The starting design is a 64-residue minibinder against an N-acetylglutamate synthase-like GNAT family acetyltransferase from Pseudomonadota.

Target sequence: MEVLENQKEFLDDFIHLNEEWITTYFELEAADHALAENPFKIIEDGGYIFSLASNDRVHGVCSLFYEEDGVFELARMAVSPYSQGKGYGNKLIEAALSKLSEIGAKRVYLVSNTKLKPAIELYKKYGFNTIFEGQHPMYSRANIVMSRNVS

Starting design: MTTKEQIEKVVKEKGKKGYTFYGAQPVHDPNAEDDPDYLFFLIFFKYGGRAVIVFVKLKKDANQ

Folding the sequences together gives this model.
Amino acid sequence: MEVLENQKEFLDDFIHLNEEWITTYFELEAADHALAENPFKIIEDGGYIFSLASNDRVHGVCSLFYEEDGVFELARMAVSPYSQGKGYGNKLIEAALSKLSEIGAKRVYLVSNTKLKPAIELYKKYGFNTIFEGQHPMYSRANIVMSRNVS
Amino acid sequence: MTTKEQIEKVVKEKGKKGYTFYGAQPVHDPNAEDDPDYLFFLIFFKYGGRAVIVFVKLKKDANQ
């Protein structure tokens, strides 16, 4: 079991895992459809897609979207329902934060929903702090922004 | 330059690069060093088909 980065062979799993949890709690939106049309764009724009895999089975994913000025967005975290409770979210966040430190990033933020309590607790464990709580002006399923510095 | 003017300058510069403004929100960033002369804002944009948040550290209202 290891975290792999930017593996083109796992892009379909990346999309599937994301759609699975979104449709459990919410509905797919335009941004989700855009992602499904071209997930490789994350990598082309200087971002990263992390996949936790063993024996060609993907158990969880997340991504880092590159933005200006050393800022990244941690997004699209999804762990397979069959793999819950095994610390896989921890492994994915650790890999993403390690990459950010390696490349000299300044800040990472995320956008989530306060309804997703296990996810919020996971982010707090890794040093993310809530910096805004309120309805996102574009995403109906988002109502919290959390951030941390990369040191 | 006022805080509002500083935000408008950022929005205008990002607009030249294809960003669309959706809102700005004053925030307290507990991860940032405290500086009583500065405020933090989140500026919400759309760019490349997705939401993007720009963090700005702005000088508190300068009256000149």

All structures and binding effects described here are computed, not measured.

The binder's third strand lies along the target, with A51 and I53 making backbone hydrogen bonds to target Y139 and Y109. Binder Y22, L42, F44 and F55 cover a largely nonpolar surface that includes target I131, F132, P137 and V145. Binder K14, K17 and R50 pair with an acidic patch formed by target E67, E68 and E73, while a binder loop brings D29 to target R107.

Each mutant alters the binder and is compared with the reference, the best design so far.

## Mutant 1

Are Y to K at position 19 and V to I at position 27 worth making?

Result: Probably, yes; a gain in binding is predicted. Binder Y19 only grazes target E68, whereas K19 forms a salt bridge with it. Loop position 27 shifts its packing from target F132 to I131, and binder R50 gains a hydrogen bond to the backbone of target Y66. Either mutation could be responsible, and both enter the reference.

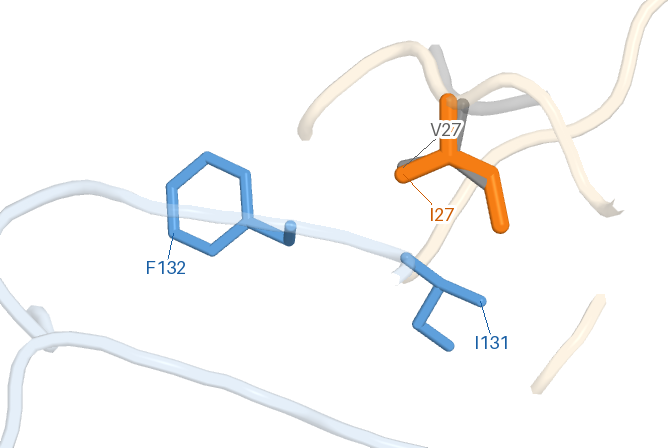
V to I at position 27, with the old side chain gray, the new one orange, and target I131 and F132 blue. Dashes in these pictures mark polar contacts in a single prediction; a bond that most other predictions lack is treated as absent in the text.

## Mutant 2

Does Y to K at position 47 strengthen the binder's hold?

Result: No, predicted binding stays roughly where it is. On the binder's second strand, Y47 has no lasting target contact, while K47 packs against target E67 and forms a salt bridge. An exposed charge pair may barely repay the cost of shedding water. The reference stands.

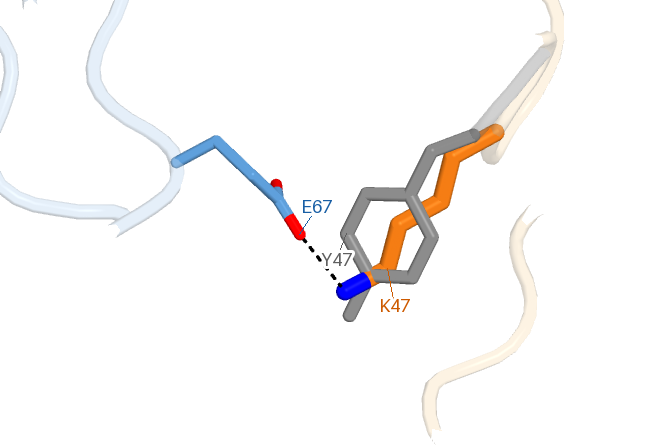
Y to K at position 47, beside target E67.

## Mutant 3

With Y to T at position 22 and I to Y at position 53, is binding tighter or looser?

Result: Far looser, by prediction. In the reference, binder Y22 rests on target P137, and binder I53 against target Y109 and V145. The mutant cannot be placed reliably, so its contacts are unknown. Tyrosine may crowd position 53, or threonine may be too short at 22. Neither is kept.

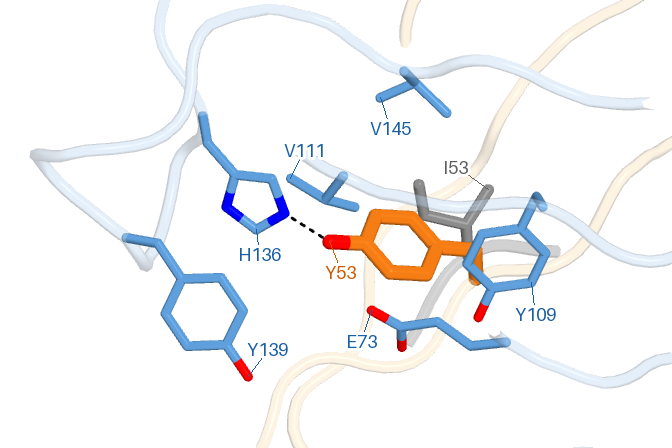
I to Y at position 53, with target Y109, V145 and neighbors.

## Mutant 4

Should the pairing of K to Y at position 14 and P to D at position 30 be avoided?

Result: Yes, modelled binding drops. Helix position 14 trades a salt bridge with target E68 for a hydrogen bond. Binder P30 lies against target N129 and I131, but D30 only brushes N129. Lost charge pairing, lost packing or both could explain the drop, and the reference stays.

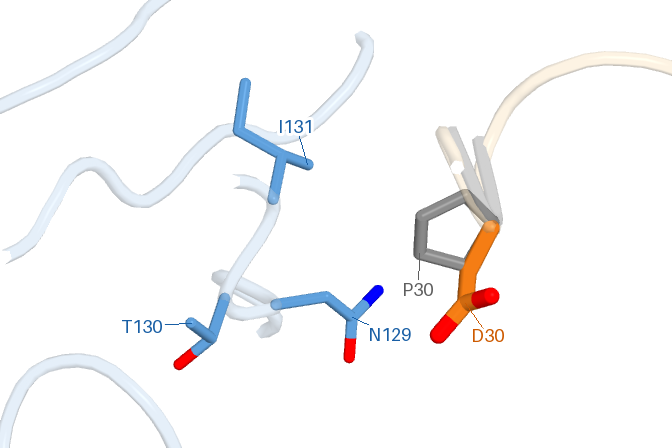
P to D at position 30, near target N129, T130 and I131.

## Mutant 5

Are R to F at position 50 and I to E at position 53 expected to increase affinity?

Result: No; a large decrease is expected, and no dependable pose emerges. Phenylalanine cannot reproduce the salt bridges from binder R50 to target E67 and E73. Glutamate puts a charge where binder I53 meets target Y109 and V145. Either could be costly, and both are set aside.

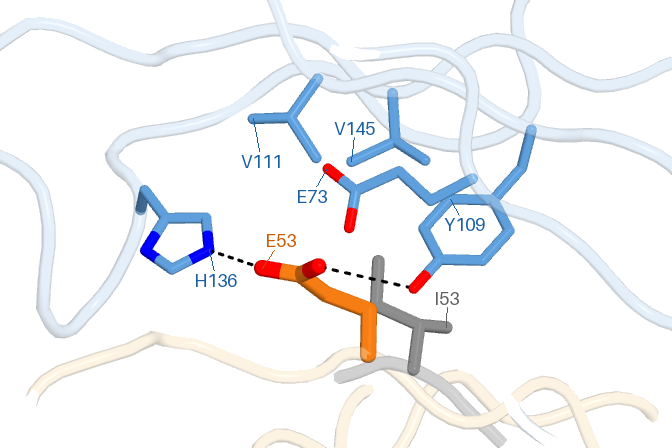
I to E at position 53, with target E73, Y109, V145 and neighbors.

## Mutant 6

How does the mutant with P to Y at position 30 and A to V at position 51 stack up against the reference?

Result: Far behind in predicted binding. Binder Y30 only skims target N129 and T130, losing proline's packing. Binder V51 still meets target M138 and Y139 and adds H136, but its backbone hydrogen bond to Y139 is gone. The branched side chain may push the strand away, though its effect is not isolated. Neither is kept.

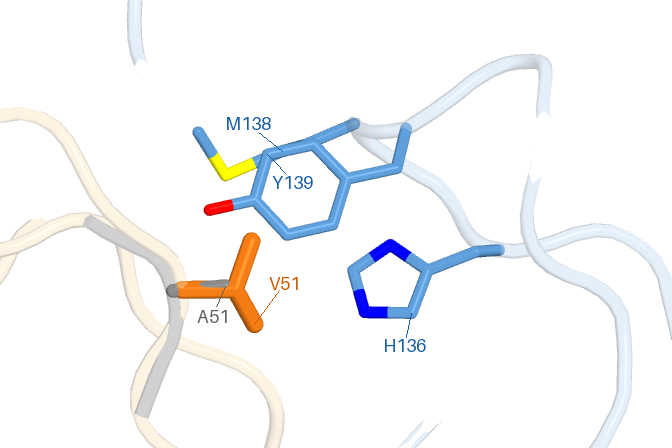
A to V at position 51, near target H136, M138 and Y139.

## Mutant 7

Is L to Q at position 42 worth making?

Result: Not for binding; little change is expected. Binder L42, on the second strand, touches target I131, F132 and V145, while Q42 keeps only F132. A few contacts elsewhere disappear, but a new backbone hydrogen bond between binder H28 and target I131 may compensate. The reference retains leucine.

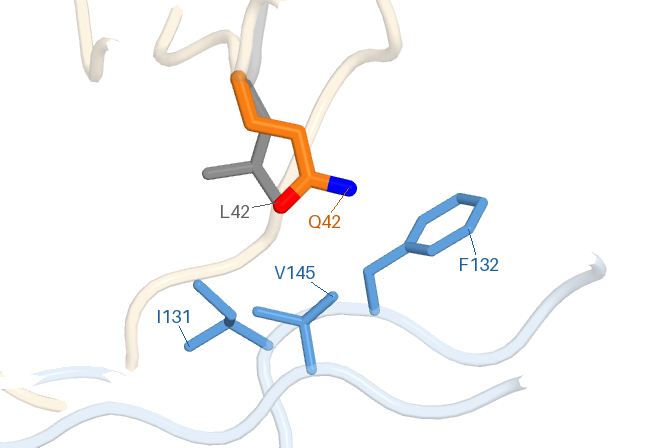
L to Q at position 42, near target I131, F132 and V145.

## Mutant 8

Do N to G at position 31 and V to A at position 52 strengthen the binder's hold?

Result: No, computed binding weakens. Binder N31 hydrogen-bonds to target N129, S147 and N149, whereas G31 hardly reaches N149. Binder D29 and P30 also lose their contacts, suggesting that glycine loosens the loop. Binder A52 gives up most of valine's contact with target E67, so it may share the blame. Both are dropped.

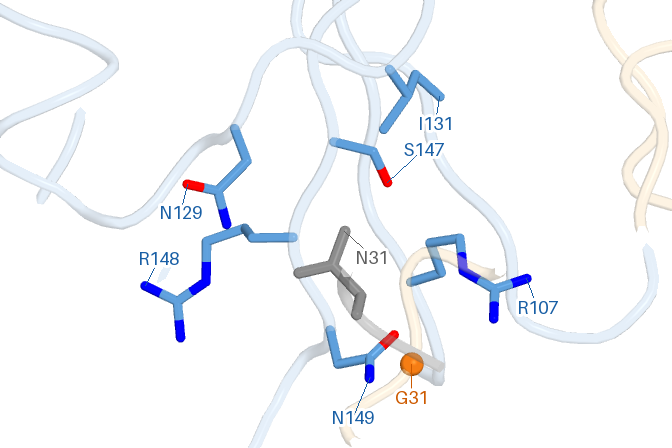
N to G at position 31, with target N129, S147, N149 and neighbors.

## Mutant 9

Do Y to W at position 22 and F to S at position 55 give a tighter or a looser binder?

Result: A much looser one is predicted, with no trustworthy placement. Binder F55 normally sits against target R107, Y109, I131 and S147, a space that serine is probably too small to fill. Tryptophan may also fit poorly beside target P137. The reference is unchanged.

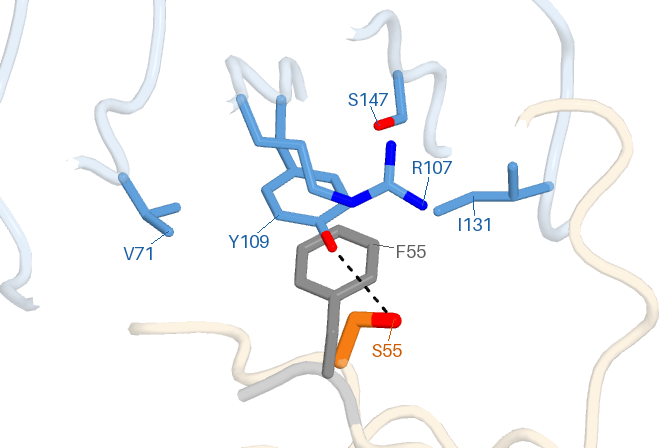
F to S at position 55, among target V71, R107, Y109, I131 and S147.

## Mutant 10

Should K to S at position 14 together with A to K at position 51 be avoided?

Result: Yes, predicted binding falls sharply, and the pose becomes uncertain. Serine cannot keep the salt bridge to target E68. A long, charged lysine probably fits badly where binder A51 tucks against target M138 and Y139. Their effects cannot be separated, and neither is kept.

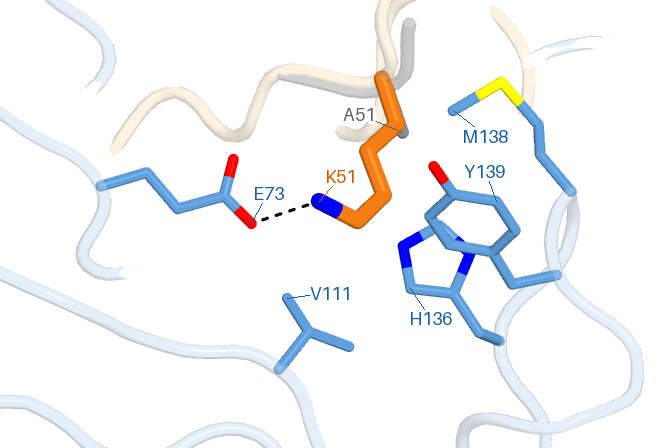
A to K at position 51, with target M138, Y139 and neighbors.

## Mutant 11

Is Y to L at position 22 expected to increase affinity?

Result: Yes, an increase is expected. In the reference, Y22 on the binder's first strand contacts target P137, while L22 reaches both P137 and M138. A flexible aliphatic side chain seems to fit this nonpolar loop surface better than a flat ring. As the only mutation, L22 earns the credit and joins the reference.

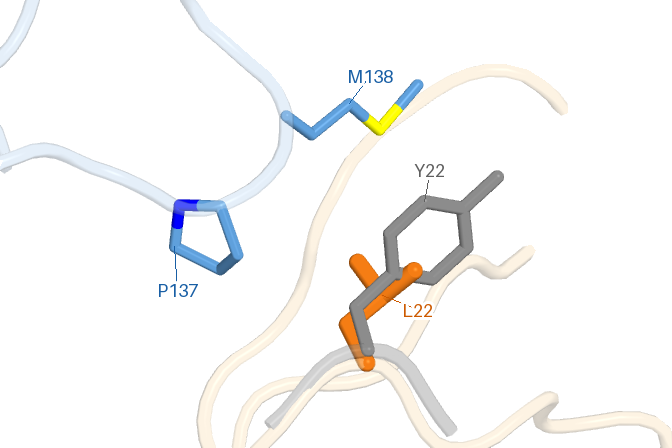
Y to L at position 22, beside target P137 and M138.

## Mutant 12

How does the mutant with G to K at position 23 and Y to K at position 47 compare with the reference?

Result: It comes out ahead in predicted binding. Neither old residue holds a steady target contact. Binder K23 now lies on target P137, and binder K47 and K19 form salt bridges with target E67 as binder R50 releases it. Since K47 alone is neutral in mutant 2, K23 is the likelier contributor, although the background differs. Both are carried forward.

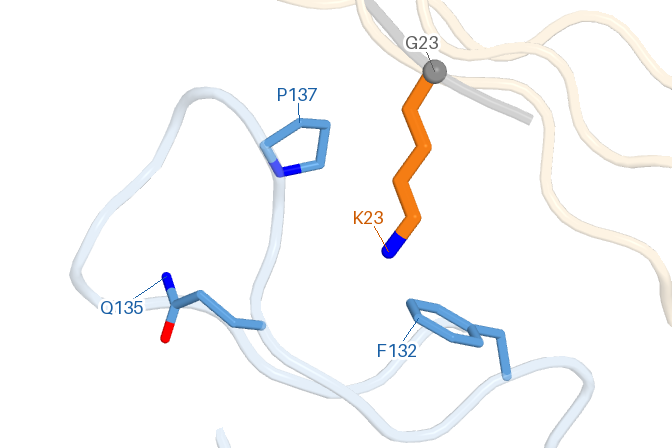
G to K at position 23, near target F132, Q135 and P137.

## Mutant 13

Is it worth making K to Y at position 19 and L to F at position 42?

Result: Probably not; binding is predicted to fall. Binder Y19 offers a hydrogen bond to target E68 in place of salt bridges with E67 and E68. Binder F42 keeps target I131 but exchanges V145 for F132. Weaker charge pairing is a plausible cause, though the larger ring may matter too. The reference stands.

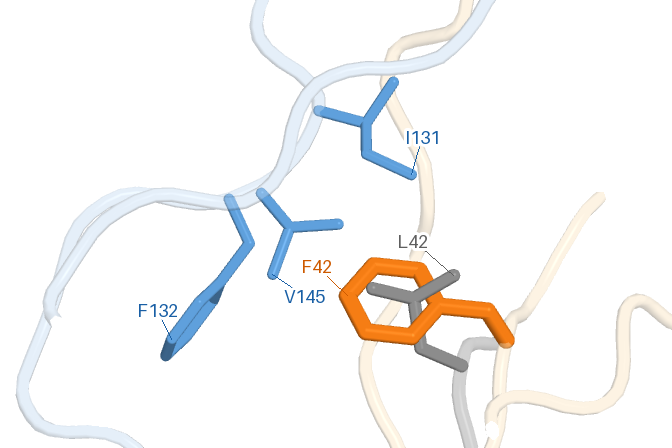
L to F at position 42, near target I131, F132 and V145.

## Mutant 14

Does I to V at position 27 strengthen the binder's hold?

Result: No, modelled binding is about the same. Binder V27 keeps isoleucine's contact with target I131 and also touches F132. Either branched side chain appears to serve, which suggests that binder K19 drives the gain in mutant 1. Isoleucine stays.

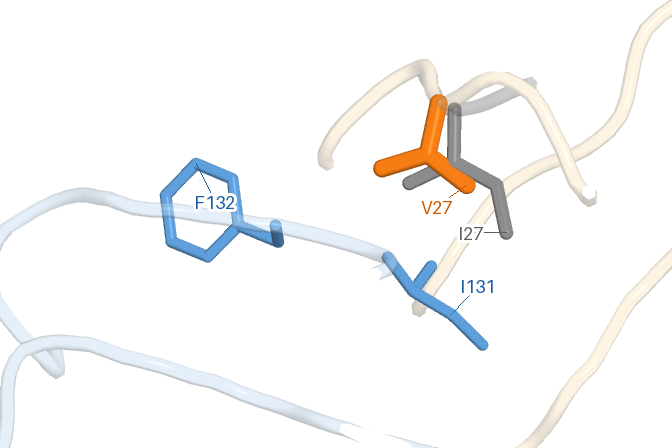
I to V at position 27, beside target I131 and F132.

## Mutant 15

With K to R at position 46 and K to Y at position 47, is binding tighter or looser?

Result: Neither; predicted affinity roughly matches the reference. Binder R46 leans on target M138 as lysine does, while binder Y47 loses the salt bridge to target E67. As in mutant 2, that bridge appears to add little. The reference keeps both lysines.

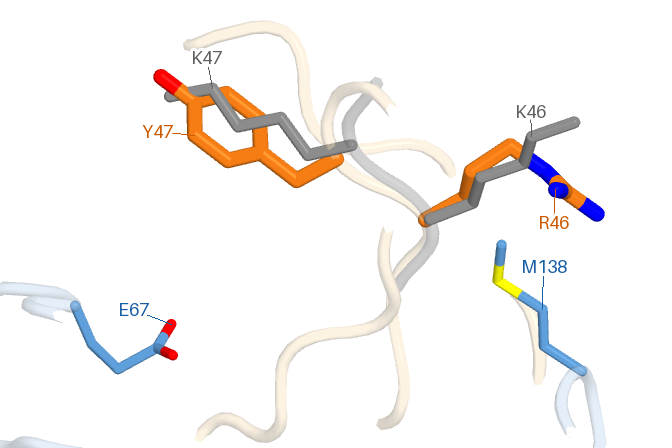
K to R at position 46 and K to Y at position 47, with target E67 and M138.

## Mutant 16

Should Q to A at position 25 with N to D at position 31 be avoided?

Result: Not necessarily; the pair is predicted to be neutral. Binder A25 still touches target F132. Binder D31 hydrogen-bonds to target N149 but loses N129, S147 and R148. New packing of binder K23 and L42 against target F132 may offset this. The reference is unchanged.

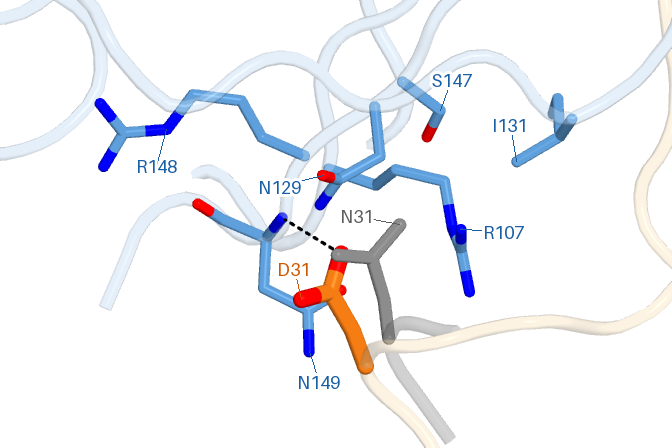
N to D at position 31, with target N129, S147, N149 and neighbors.

## Mutant 17

Are D to K at position 29 and L to R at position 42 expected to raise affinity?

Result: No; a steep decrease is expected, with no reliable bound arrangement. Binder D29 pairs with target R107, which lysine would tend to repel. Arginine brings bulk and charge to where binder L42 meets target I131 and V145. Either may disrupt the interface, and neither is kept.

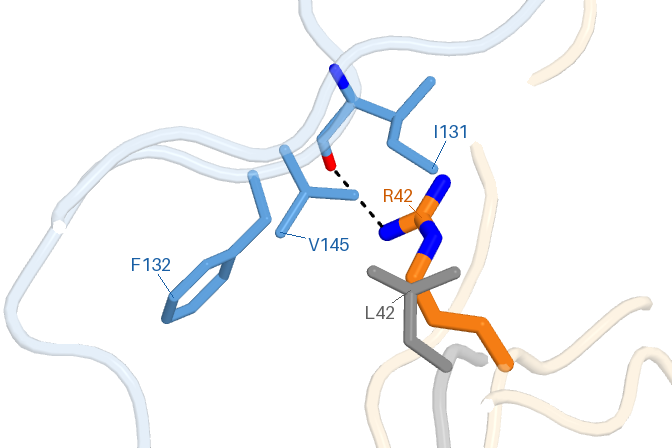
L to R at position 42, near target I131, F132 and V145.

## Mutant 18

How does K to L at position 23 stack up against the reference?

Result: Roughly level in predicted binding. Both side chains rest on target P137, suggesting that hydrocarbon contact matters more here than charge. Lysine stays.

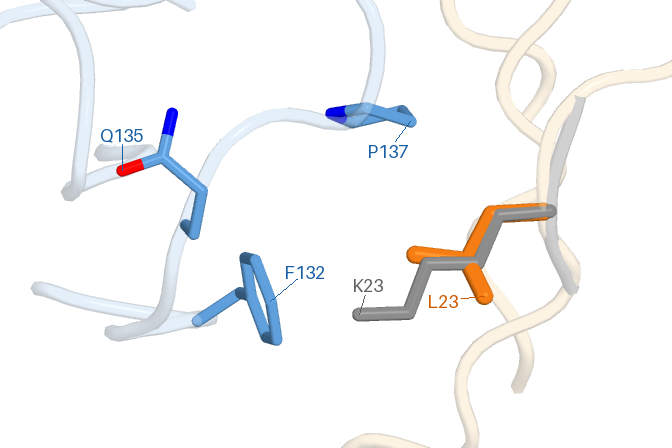
K to L at position 23, near target F132, Q135 and P137.

## What this target wants

The best design is mutant 12, which is predicted to bind far better than the start. It carries Y to K at position 19, Y to L at 22, G to K at 23, V to I at 27 and Y to K at 47.

Final design: MTTKEQIEKVVKEKGKKGKTFLKAQPIHDPNAEDDPDYLFFLIFFKKGGRAVIVFVKLKKDANQ

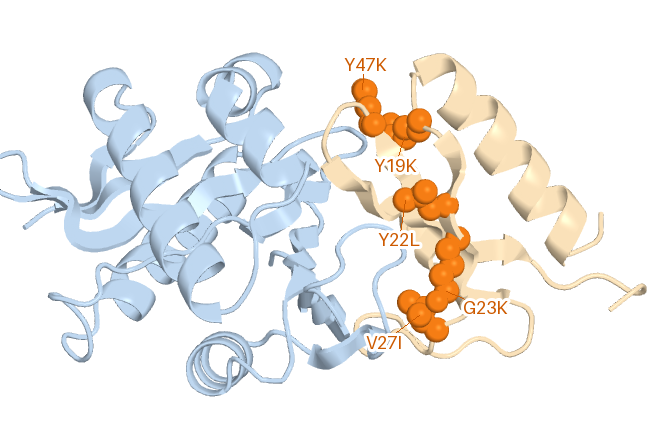
The whole final complex, with the target pale blue, the binder pale orange and side chains that differ from the start as orange spheres.

The predictions favor an intact third strand on the binder: a positive R50, a small A51, an aliphatic I53 and an aromatic F55. Every mutant that alters one of these fares far worse, although each carries a second mutation. Beside that strand, binder F44 packs against target F132, H136, P137 and V145. Target P137 and M138 appear to suit leucine at binder position 22, with a long or nonpolar side chain at 23.

Around this core, the predictions favor lysines at binder positions 14 and 19 facing the target's acidic loop, E67 to D69, while one at 47 seems optional. The binder's own loop does best with D29 opposite target R107, proline at 30 and a hydrogen-bonding residue at 31. Position 27 accepts valine or isoleucine, and 42 accepts leucine or glutamine.

On the evidence of paired mutations, the predictions argue against extra bulk at binder position 51, a ring or charge at 53, a small polar residue at 55, glycine at 31, and positive charge at 29 or 42.